# Side-chain swaps in a minibinder for a helix-hairpin-helix protein

The starting design was an 83-residue minibinder that set three helices against its target, a helix-hairpin-helix DNA-binding motif class 1 domain-containing protein from Rubrobacter xylanophilus.

The target sequence, possibly a single domain of that protein: MLLGGALYAARLSESRPQVVYSFSLEEARESREPLVVDINTASAEELDELPEVGPATAEAIIEYRTANGPFRTVDELEEVPGIGPATLEKIRPFATV

The starting binder: HKSNEELFEEFKRLARRVRRLLRALAEGNGENREEIEREILRLFERMHDILQELEERGLADSERYQMMRRRFIRLVKRFAALQ

Co-folded model of the target and the binder:
């Protein structure tokens, strides 16, 4: 039923990937899931979602907050080994405290 | 065909690839924009199908499935923000 709604009916000529995206976006907009990652509570897997943050950097973030206490600002990420100014600029739109 | 663990691992690889392509869209000069967007949509389709398969296998209540679903939602929102 949801795939056959008025929105999808108007777009029936679209490829299946486009139809799936339109439906997924509708669900995403109804979700309370935040766009940004809270760097003080996120798991290593969630931190891995940040730009230029892989498993090693995610572990470094967790080690830093364990040793030094919670981040007070997103900018404090620059203190984490592996995160320089260029990387921080890419992370900033997707991170919060 | 694929085990639950293989599906979880495939999903993670697809998510990383989507993340790379989203960065290319955000940082690019528009070069190959349509091609990159088509690839992202193909990857979303496959990720959706993995989630659907895991749900059909009865895993919708598992923590791993829920984490993957949240990750998928975030990636969809990030792509929409770049449109």
């Amino acid at each position: 039923m949801l795939l056959g709604g008025a929105l999808y009916a108007a777009r029936l000529s679209e490829s299946r990937p486009q139809v799936v995206y339109s439906f997924s976006l509708e669900e995403a907009r109804e979700s309370r899931e935040p766009l940004v990652v809270d760097i003080n509570t996120a798991s290593a897997e969630e931190l891995d979602e940040l730009p230029e943050v892989g498993p090693a950097t995610a572990e470094a973030i967790i080690e830093y907050r364990t040793a030094n206490g919670p981040f007070r600002t997103v900018d404090e990420l620059e203190e984490v080994p592996g995160i320089g100014p260029a990387t921080l600029e890419k992370i900033r739109p997707f991170a919060t405290v | 065909h694929k085990s639950n663990e293989e599906l979880f691992e495939e999903f993670k690889r697809l998510a990383r690839r989507v993340r790379r392509l989203l960065r290319a869209l955000a940082e690019g000069n528009g070069e190959n924009r349509e091609e990159i967007e088509r690839e992202i949509l193909r990857l979303f389709e496959r990720m959706h199908d993995i989630l659907q398969e895991l749900e059909e296998r009865g895993l919708a209540d598992s923590e791993r499935y829920q984490m993957m679903r949240r990750r998928f939602i975030r990636l969809v929102k990030r792509f929409a923000a770049l449109q």

All structures were computer models, and the effects on binding were predicted from them rather than measured.

Binder helix 1 faced an acidic stretch, where its Arg16 and Arg19 formed salt bridges with target Asp48 and its Arg23 paired with target Glu52. Helix 2 covered target Pro17, Val20 and Tyr21 and offered acidic side chains to the target's own Arg16. Helix 3 laid hydrophobic residues along the target helix running from Tyr21 to Ala28, while binder Arg74 reached target Glu33, Glu46 and Glu49.

Each candidate carried one or more swaps in the binder and was compared with the baseline, the best design up to that point.

## Candidate 1: R23K

The swap R23K, in helix 1, underperformed in silico and was dropped. Arginine had formed a salt bridge with target Glu52, despite the nearby positive charge of target Lys90, whereas lysine found no lasting partner. Binder Arg74 also lost target Glu33, and binder Arg78 left target Phe94. In this pose, lysine may simply have lacked the reach.

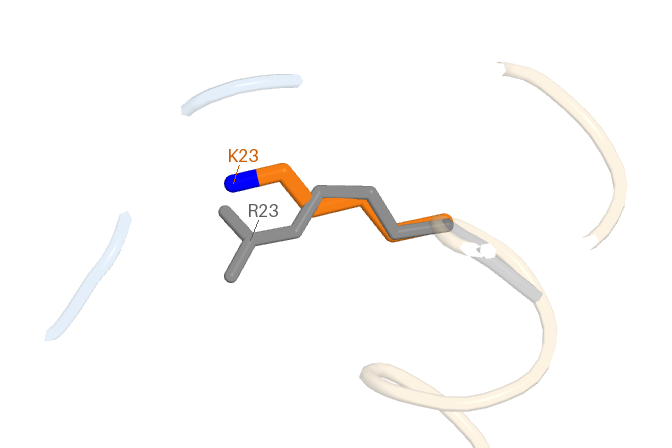
R23K with the old binder overlaid on the new pose, the old side chain gray and the new one orange; target residues, otherwise blue, are too distant to appear. Dashes in these pictures mark polar contacts in a single prediction; the text counts only contacts that most of the models share.

## Candidate 2: R19N, R70Q and I73L

This candidate combined R19N in helix 1 with R70Q and I73L in helix 3, and the predicted effect was positive. All three entered the baseline.

Binder Arg19 had bridged to target Asp48 and hydrogen-bonded to the backbone of Asp48, Leu50 and Val53; asparagine kept only the Asp48 backbone bond. Binder Gln70 merely grazed target Glu33, against which arginine had rested. Binder Leu73 stayed on target Ala28 but exchanged Ser31 and Glu33 for Ser24, Glu27 and Leu35.

The pose shifted too, moving binder Arg16 from target Asp48 to Glu45 and binder Arg23 from target Glu52 to Asp48. This comparison alone could not divide the credit among the swaps.

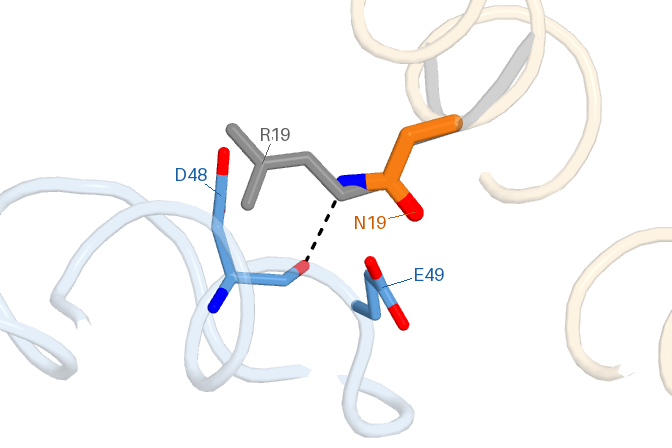
R19N beside target Asp48 and Glu49, with the old binder overlaid on the new pose.

## Candidate 3: N19R

Restoring arginine with N19R was computed to be strongly unfavorable, so Asn19 stayed. Arginine kept the backbone bond to target Asp48 and added a salt bridge, but the pose moved, binder Arg23 lost its hold on Asp48, and binder Arg71 parted from target Glu45. The helix 1 arginines probably competed for the same aspartate. This reversal isolated position 19 and suggested that asparagine had mattered in candidate 2.

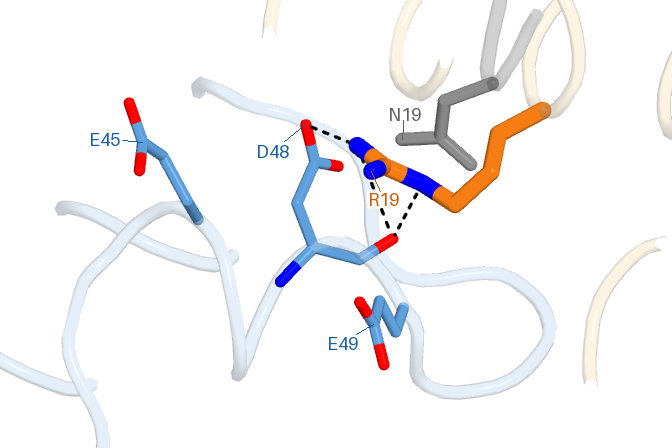
N19R with target Glu45, Asp48 and Glu49.

## Candidate 4: R78I

With R78I in helix 3, the design was far less likely to bind, by the model, and the baseline stood. Arginine had hydrogen-bonded to the backbone of target Glu49 and lain against that residue and Phe94. Isoleucine's side chain cannot donate such a bond, which may explain the result, but the variant could not be placed reliably enough to read its contacts.

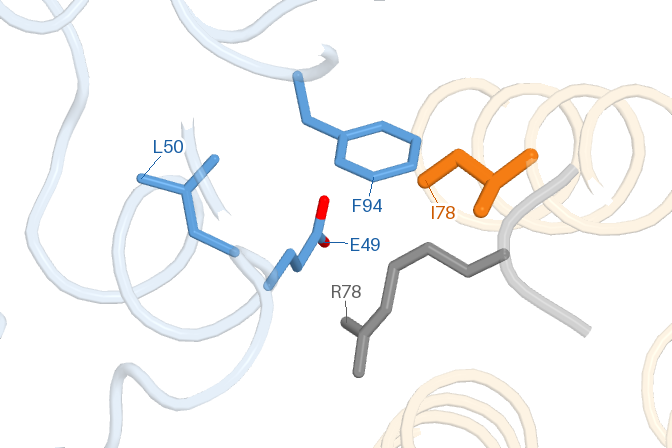
R78I with target Glu49, Leu50 and Phe94.

## Candidate 5: L41K

L41K, in helix 2, outperformed the baseline in silico and was carried forward. Leucine had touched only target Tyr21. Lysine preserved that contact, extended to target Pro17 and hydrogen-bonded to target Gln18. Its methylene chain apparently did the leucine's packing job while its amino group served a polar neighbor.

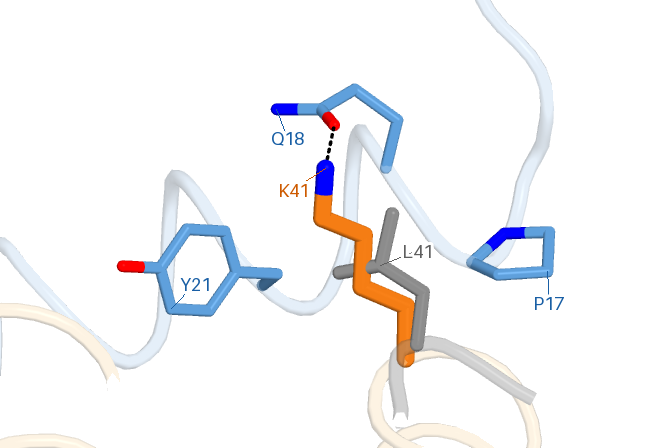
L41K with target Pro17, Gln18 and Tyr21.

## Candidate 6: R71E

The predicted effect of R71E, a charge reversal in helix 3, was strongly negative, and it was not kept. Salt bridges to target Glu45 and Glu49 gave way to a carboxylate sitting near Glu49, a likely source of repulsion. Further along the helix, binder Arg74 lost target Glu46 and binder Lys77 lost its bond to the backbone of target Leu35.

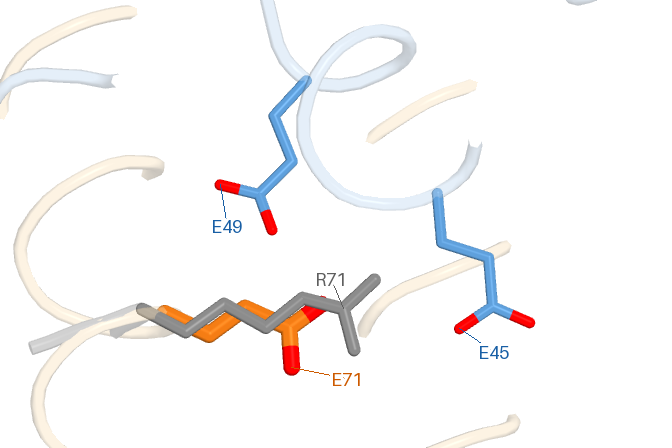
R71E with target Glu45 and Glu49.

## Candidate 7: K77A

K77A, also in helix 3, was computed to be unfavorable, leaving the baseline unchanged. Lysine had hydrogen-bonded to the backbone of target Leu35 and Pro93 while leaning on Phe94. Alanine only brushed Leu35. A methyl group presumably could not replace a long donor that tied together separate target loops.

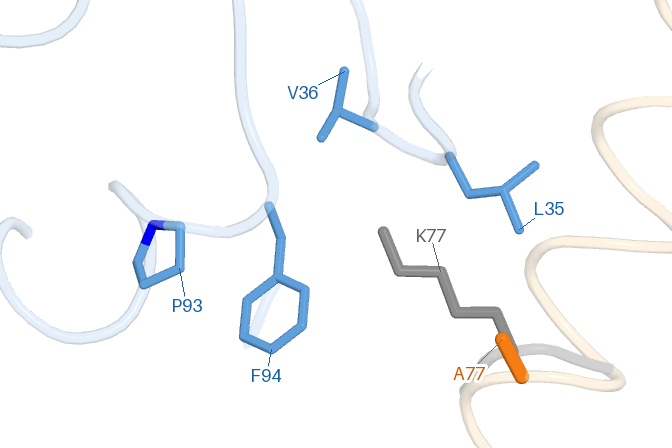
K77A with target Leu35, Val36, Pro93 and Phe94.

## Candidate 8: F72V, L73F and A81N

Together, the helix 3 swaps F72V, L73F and A81N underperformed badly in silico and were discarded. In the baseline, binder Phe72 had rested on target Ser24, binder Leu73 on target Glu27, Ala28 and Leu35, and binder Ala81 on target Phe94. The variant gave no trustworthy bound arrangement. Reshaping so much of one face may have spoiled the fit, but no single swap could be blamed.

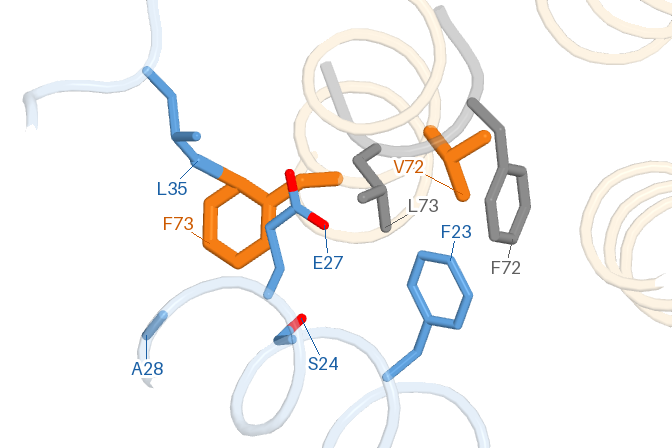
L73F and F72V with target Phe23, Ser24, Glu27, Ala28 and Leu35.

## Candidate 9: N19D

By the model, N19D made the design much less likely to bind, and asparagine was retained. Aspartate has nearly the same shape but lacks the amide donor, so the bond to the backbone of target Asp48 disappeared and a negative charge sat beside that acidic residue. Binder Arg71 also lost target Glu45, and binder Lys77 slipped from target Leu35 and Phe94 toward Ala28. Charge and hydrogen bonding were likelier causes than size.

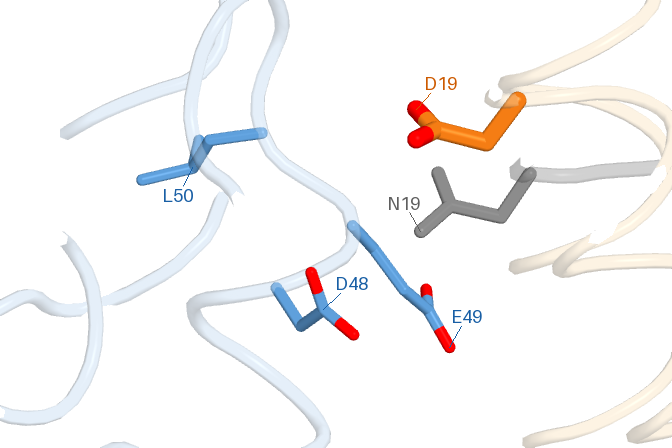
N19D with target Asp48, Glu49 and Leu50.

## Candidate 10: R74I

R74I, in helix 3, had a large negative predicted effect and was rejected. Arginine had combined contact with target Leu35 and Val36 with salt bridges to Glu46 and Glu49. Isoleucine found nonpolar partners in target Leu35 and Phe94 but could not pair with the acids. Binder Leu73 and Lys77 lost their Leu35 contacts as well. Hydrophobic contact alone seemed a poor substitute for the charge.

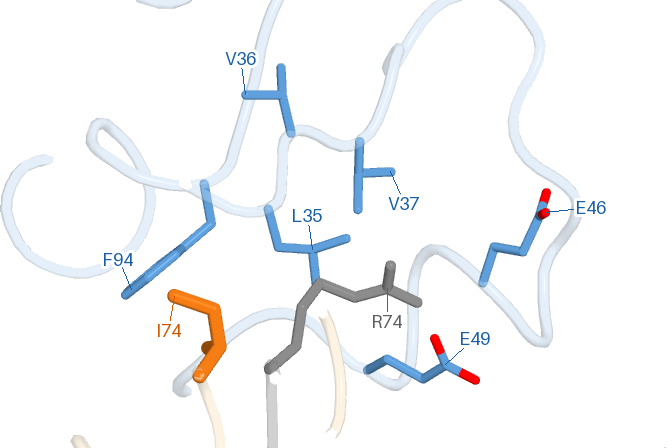
R74I with target Leu35, Val36, Val37, Glu46, Glu49 and Phe94.

## Candidate 11: L73K

The single swap L73K was computed to be highly unfavorable, so leucine remained. Where leucine had nestled among target Glu27, Ala28 and Leu35, lysine met only Ala28, and binder Arg16 and Arg71 both lost their salt bridges to target Glu45. Despite the nearby glutamate, this site appeared to suit a compact nonpolar side chain.

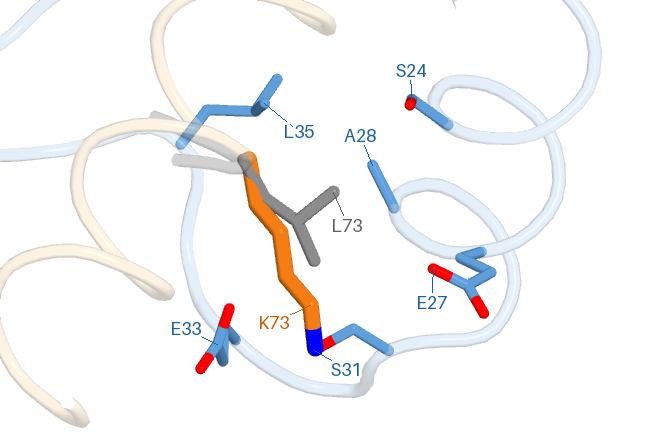
L73K with target Ser24, Glu27, Ala28, Ser31, Glu33 and Leu35.

## Candidate 12: R23K

R23K came up again, outperformed the baseline in silico and was adopted. Arginine had held target Asp48 through a salt bridge alone in this baseline. Lysine kept the bridge and added hydrogen bonds to the backbone of target Asp48 and Val53, while binder Arg74 gained contact with target Val37.

The contrast with candidate 1 probably came from the shift in pose at candidate 2. Position 23 now faced backbone carbonyls that could gather around a compact ammonium group, so the same swap met different surroundings.

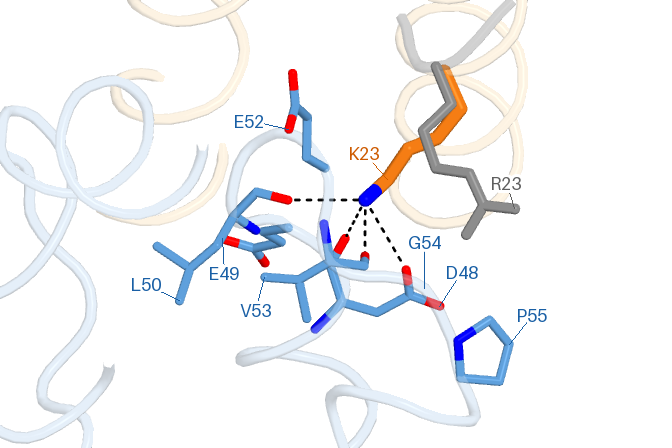
R23K with the target stretch around Asp48, Glu52 and Val53.

## Candidate 13: E27A

E27A, in binder helix 1, was computed to be favorable and joined the baseline. Neither glutamate nor alanine made a persistent contact with the target, so the contacts did not explain the gain. Alanine's preference for helices, or less negative charge facing an acidic surface, might have contributed.

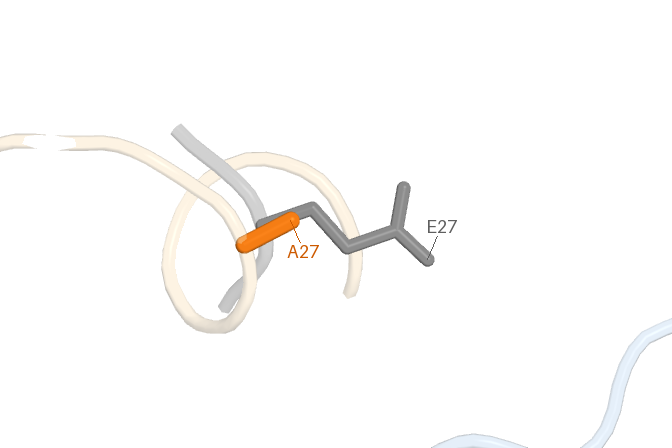
E27A, with no target residue near enough to be drawn.

## Candidate 14: E45S

The predicted effect of E45S, in binder helix 2, was about neutral, and the baseline kept glutamate. That side chain had lain against target Arg16 and Pro17 and formed a salt bridge with the arginine. Serine hydrogen-bonded to the same arginine and touched target Pro17 and Val20, apparently an even trade.

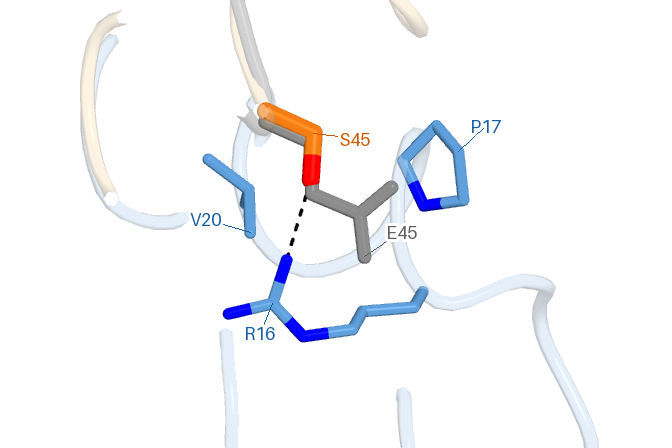
E45S with target Arg16, Pro17 and Val20.

## Candidate 15: K77H

K77H underperformed in silico and was set aside. Histidine still bonded to the backbone of target Leu35 and rested against it, but gave up lysine's contacts with target Pro93 and Phe94. New contacts from binder Lys41 to target Gln18 and from binder Ala81 to target Phe94 did not compensate. As with alanine, the side chain seemed too short to span the loops.

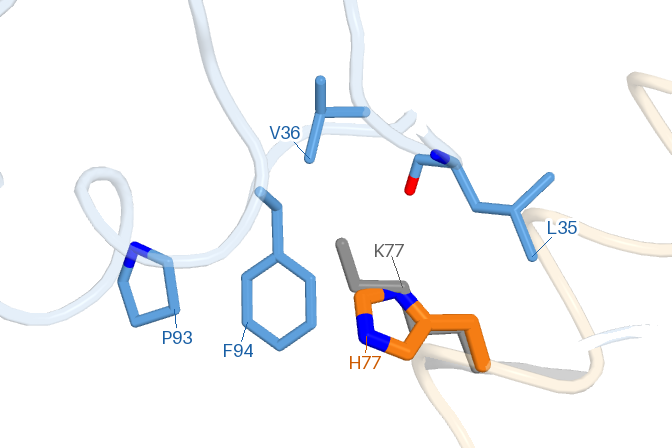
K77H with target Leu35, Val36, Pro93 and Phe94.

## Candidate 16: N19L

N19L left the design less likely to bind, by the model, and was not carried forward. Leucine lay against target Asp48 and Glu49 but could not make asparagine's backbone hydrogen bond. The penalty was milder than those seen earlier for aspartate and arginine, consistent with losing a useful bond without adding a disruptive charge.

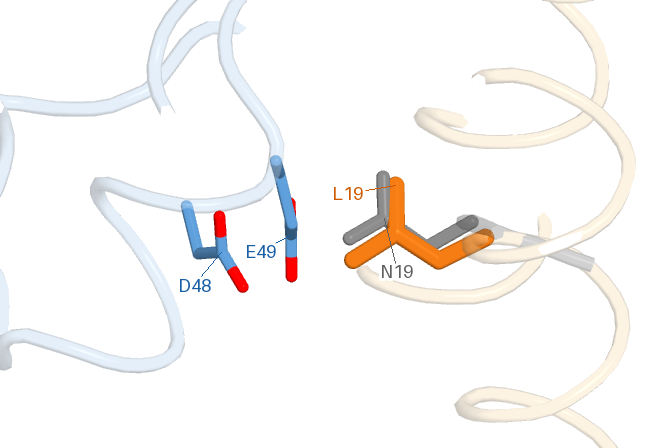
N19L with target Asp48 and Glu49.

## Candidate 17: E45R

Reversing a charge with E45R made essentially no difference in silico, and the baseline held. Arginine bonded to the backbone of target Ser15 and touched Pro17 and Val20. The salt bridges from binder positions 45 and 49 to target Arg16 vanished, while binder His48 and Asp49 picked up target Leu12 and Ser13, respectively. Together with the serine result, this suggested an adaptable part of the interface.

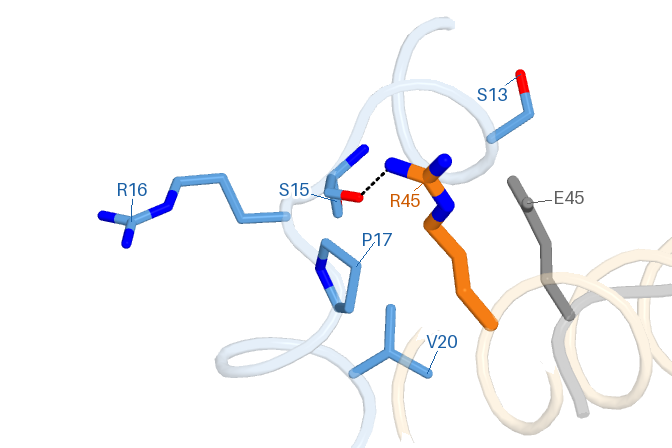
E45R with target Ser13, Ser15, Arg16, Pro17 and Val20.

## Candidate 18: K23N, K41S and R42V

Combining K23N in helix 1 with K41S and R42V in helix 2 was computed to be very unfavorable, and none was kept. Binder Asn23 bonded to the backbone of target Glu52 in place of lysine's links to Asp48 and Val53. Binder Ser41 retained target Pro17 but lost Gln18 and Tyr21. Binder position 42 only skimmed Pro17 with either side chain. Losing the lysines was a plausible cause, though the swaps were not tested separately.

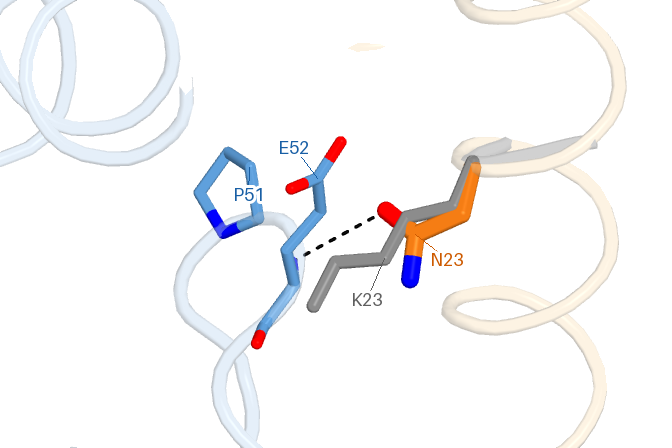
K23N beside target Pro51 and Glu52, with the old binder overlaid on the new pose.

## The resulting design

Candidate 13 was the best overall, carrying R19N, R23K, E27A, L41K, R70Q and I73L. It far outperformed the starting design in silico, and its interface was predicted with confidence.

Its sequence: HKSNEELFEEFKRLARRVNRLLKALAAGNGENREEIEREIKRLFERMHDILQELEERGLADSERYQMMRQRFLRLVKRFAALQ

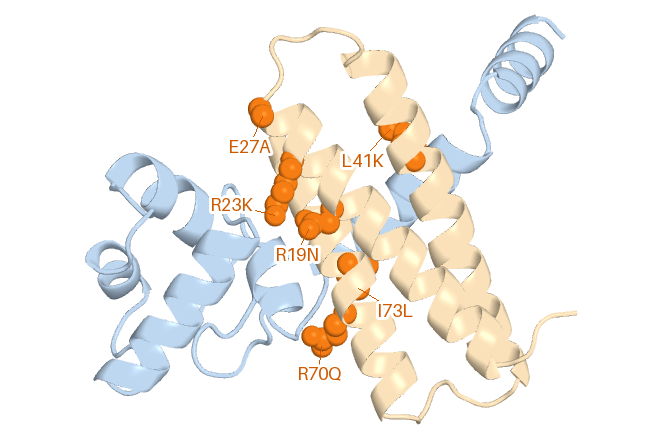
The whole final complex, with the target pale blue, the binder pale orange and the side chains that differ from the start as orange spheres.

## What this target wants from a binder

The predictions favored long, positively charged side chains facing the target's acidic patch of Glu45, Glu46, Asp48 and Glu49. Binder Arg71, Arg74 and Arg78 were central, and glutamate at 71 or isoleucine at 74 or 78 carried a large computed penalty.

They also favored donors matched to exposed target backbone: neutral Asn19 for target Asp48, Lys77 for target Leu35 and Pro93, and, once the pose had shifted, Lys23 for target Asp48 and Val53. Arginine, aspartate and leucine at binder position 19 were all disfavored, as were the shorter side chains tried at 77.

Along the target helix from Pro17 to Ala28, the models preferred leucine over lysine at binder position 73, but lysine over leucine at 41, where packing and hydrogen bonding could be combined. Binder Phe44, Phe72, Val76, Phe79 and Ala80 completed this nonpolar face, although none was tested alone. Binder position 45 tolerated glutamate, serine or arginine, and alanine was preferred to glutamate at the noncontacting position 27. Above all, the predictions argued against placing acids opposite the acidic patch, or adding a local contact that displaced its neighbors.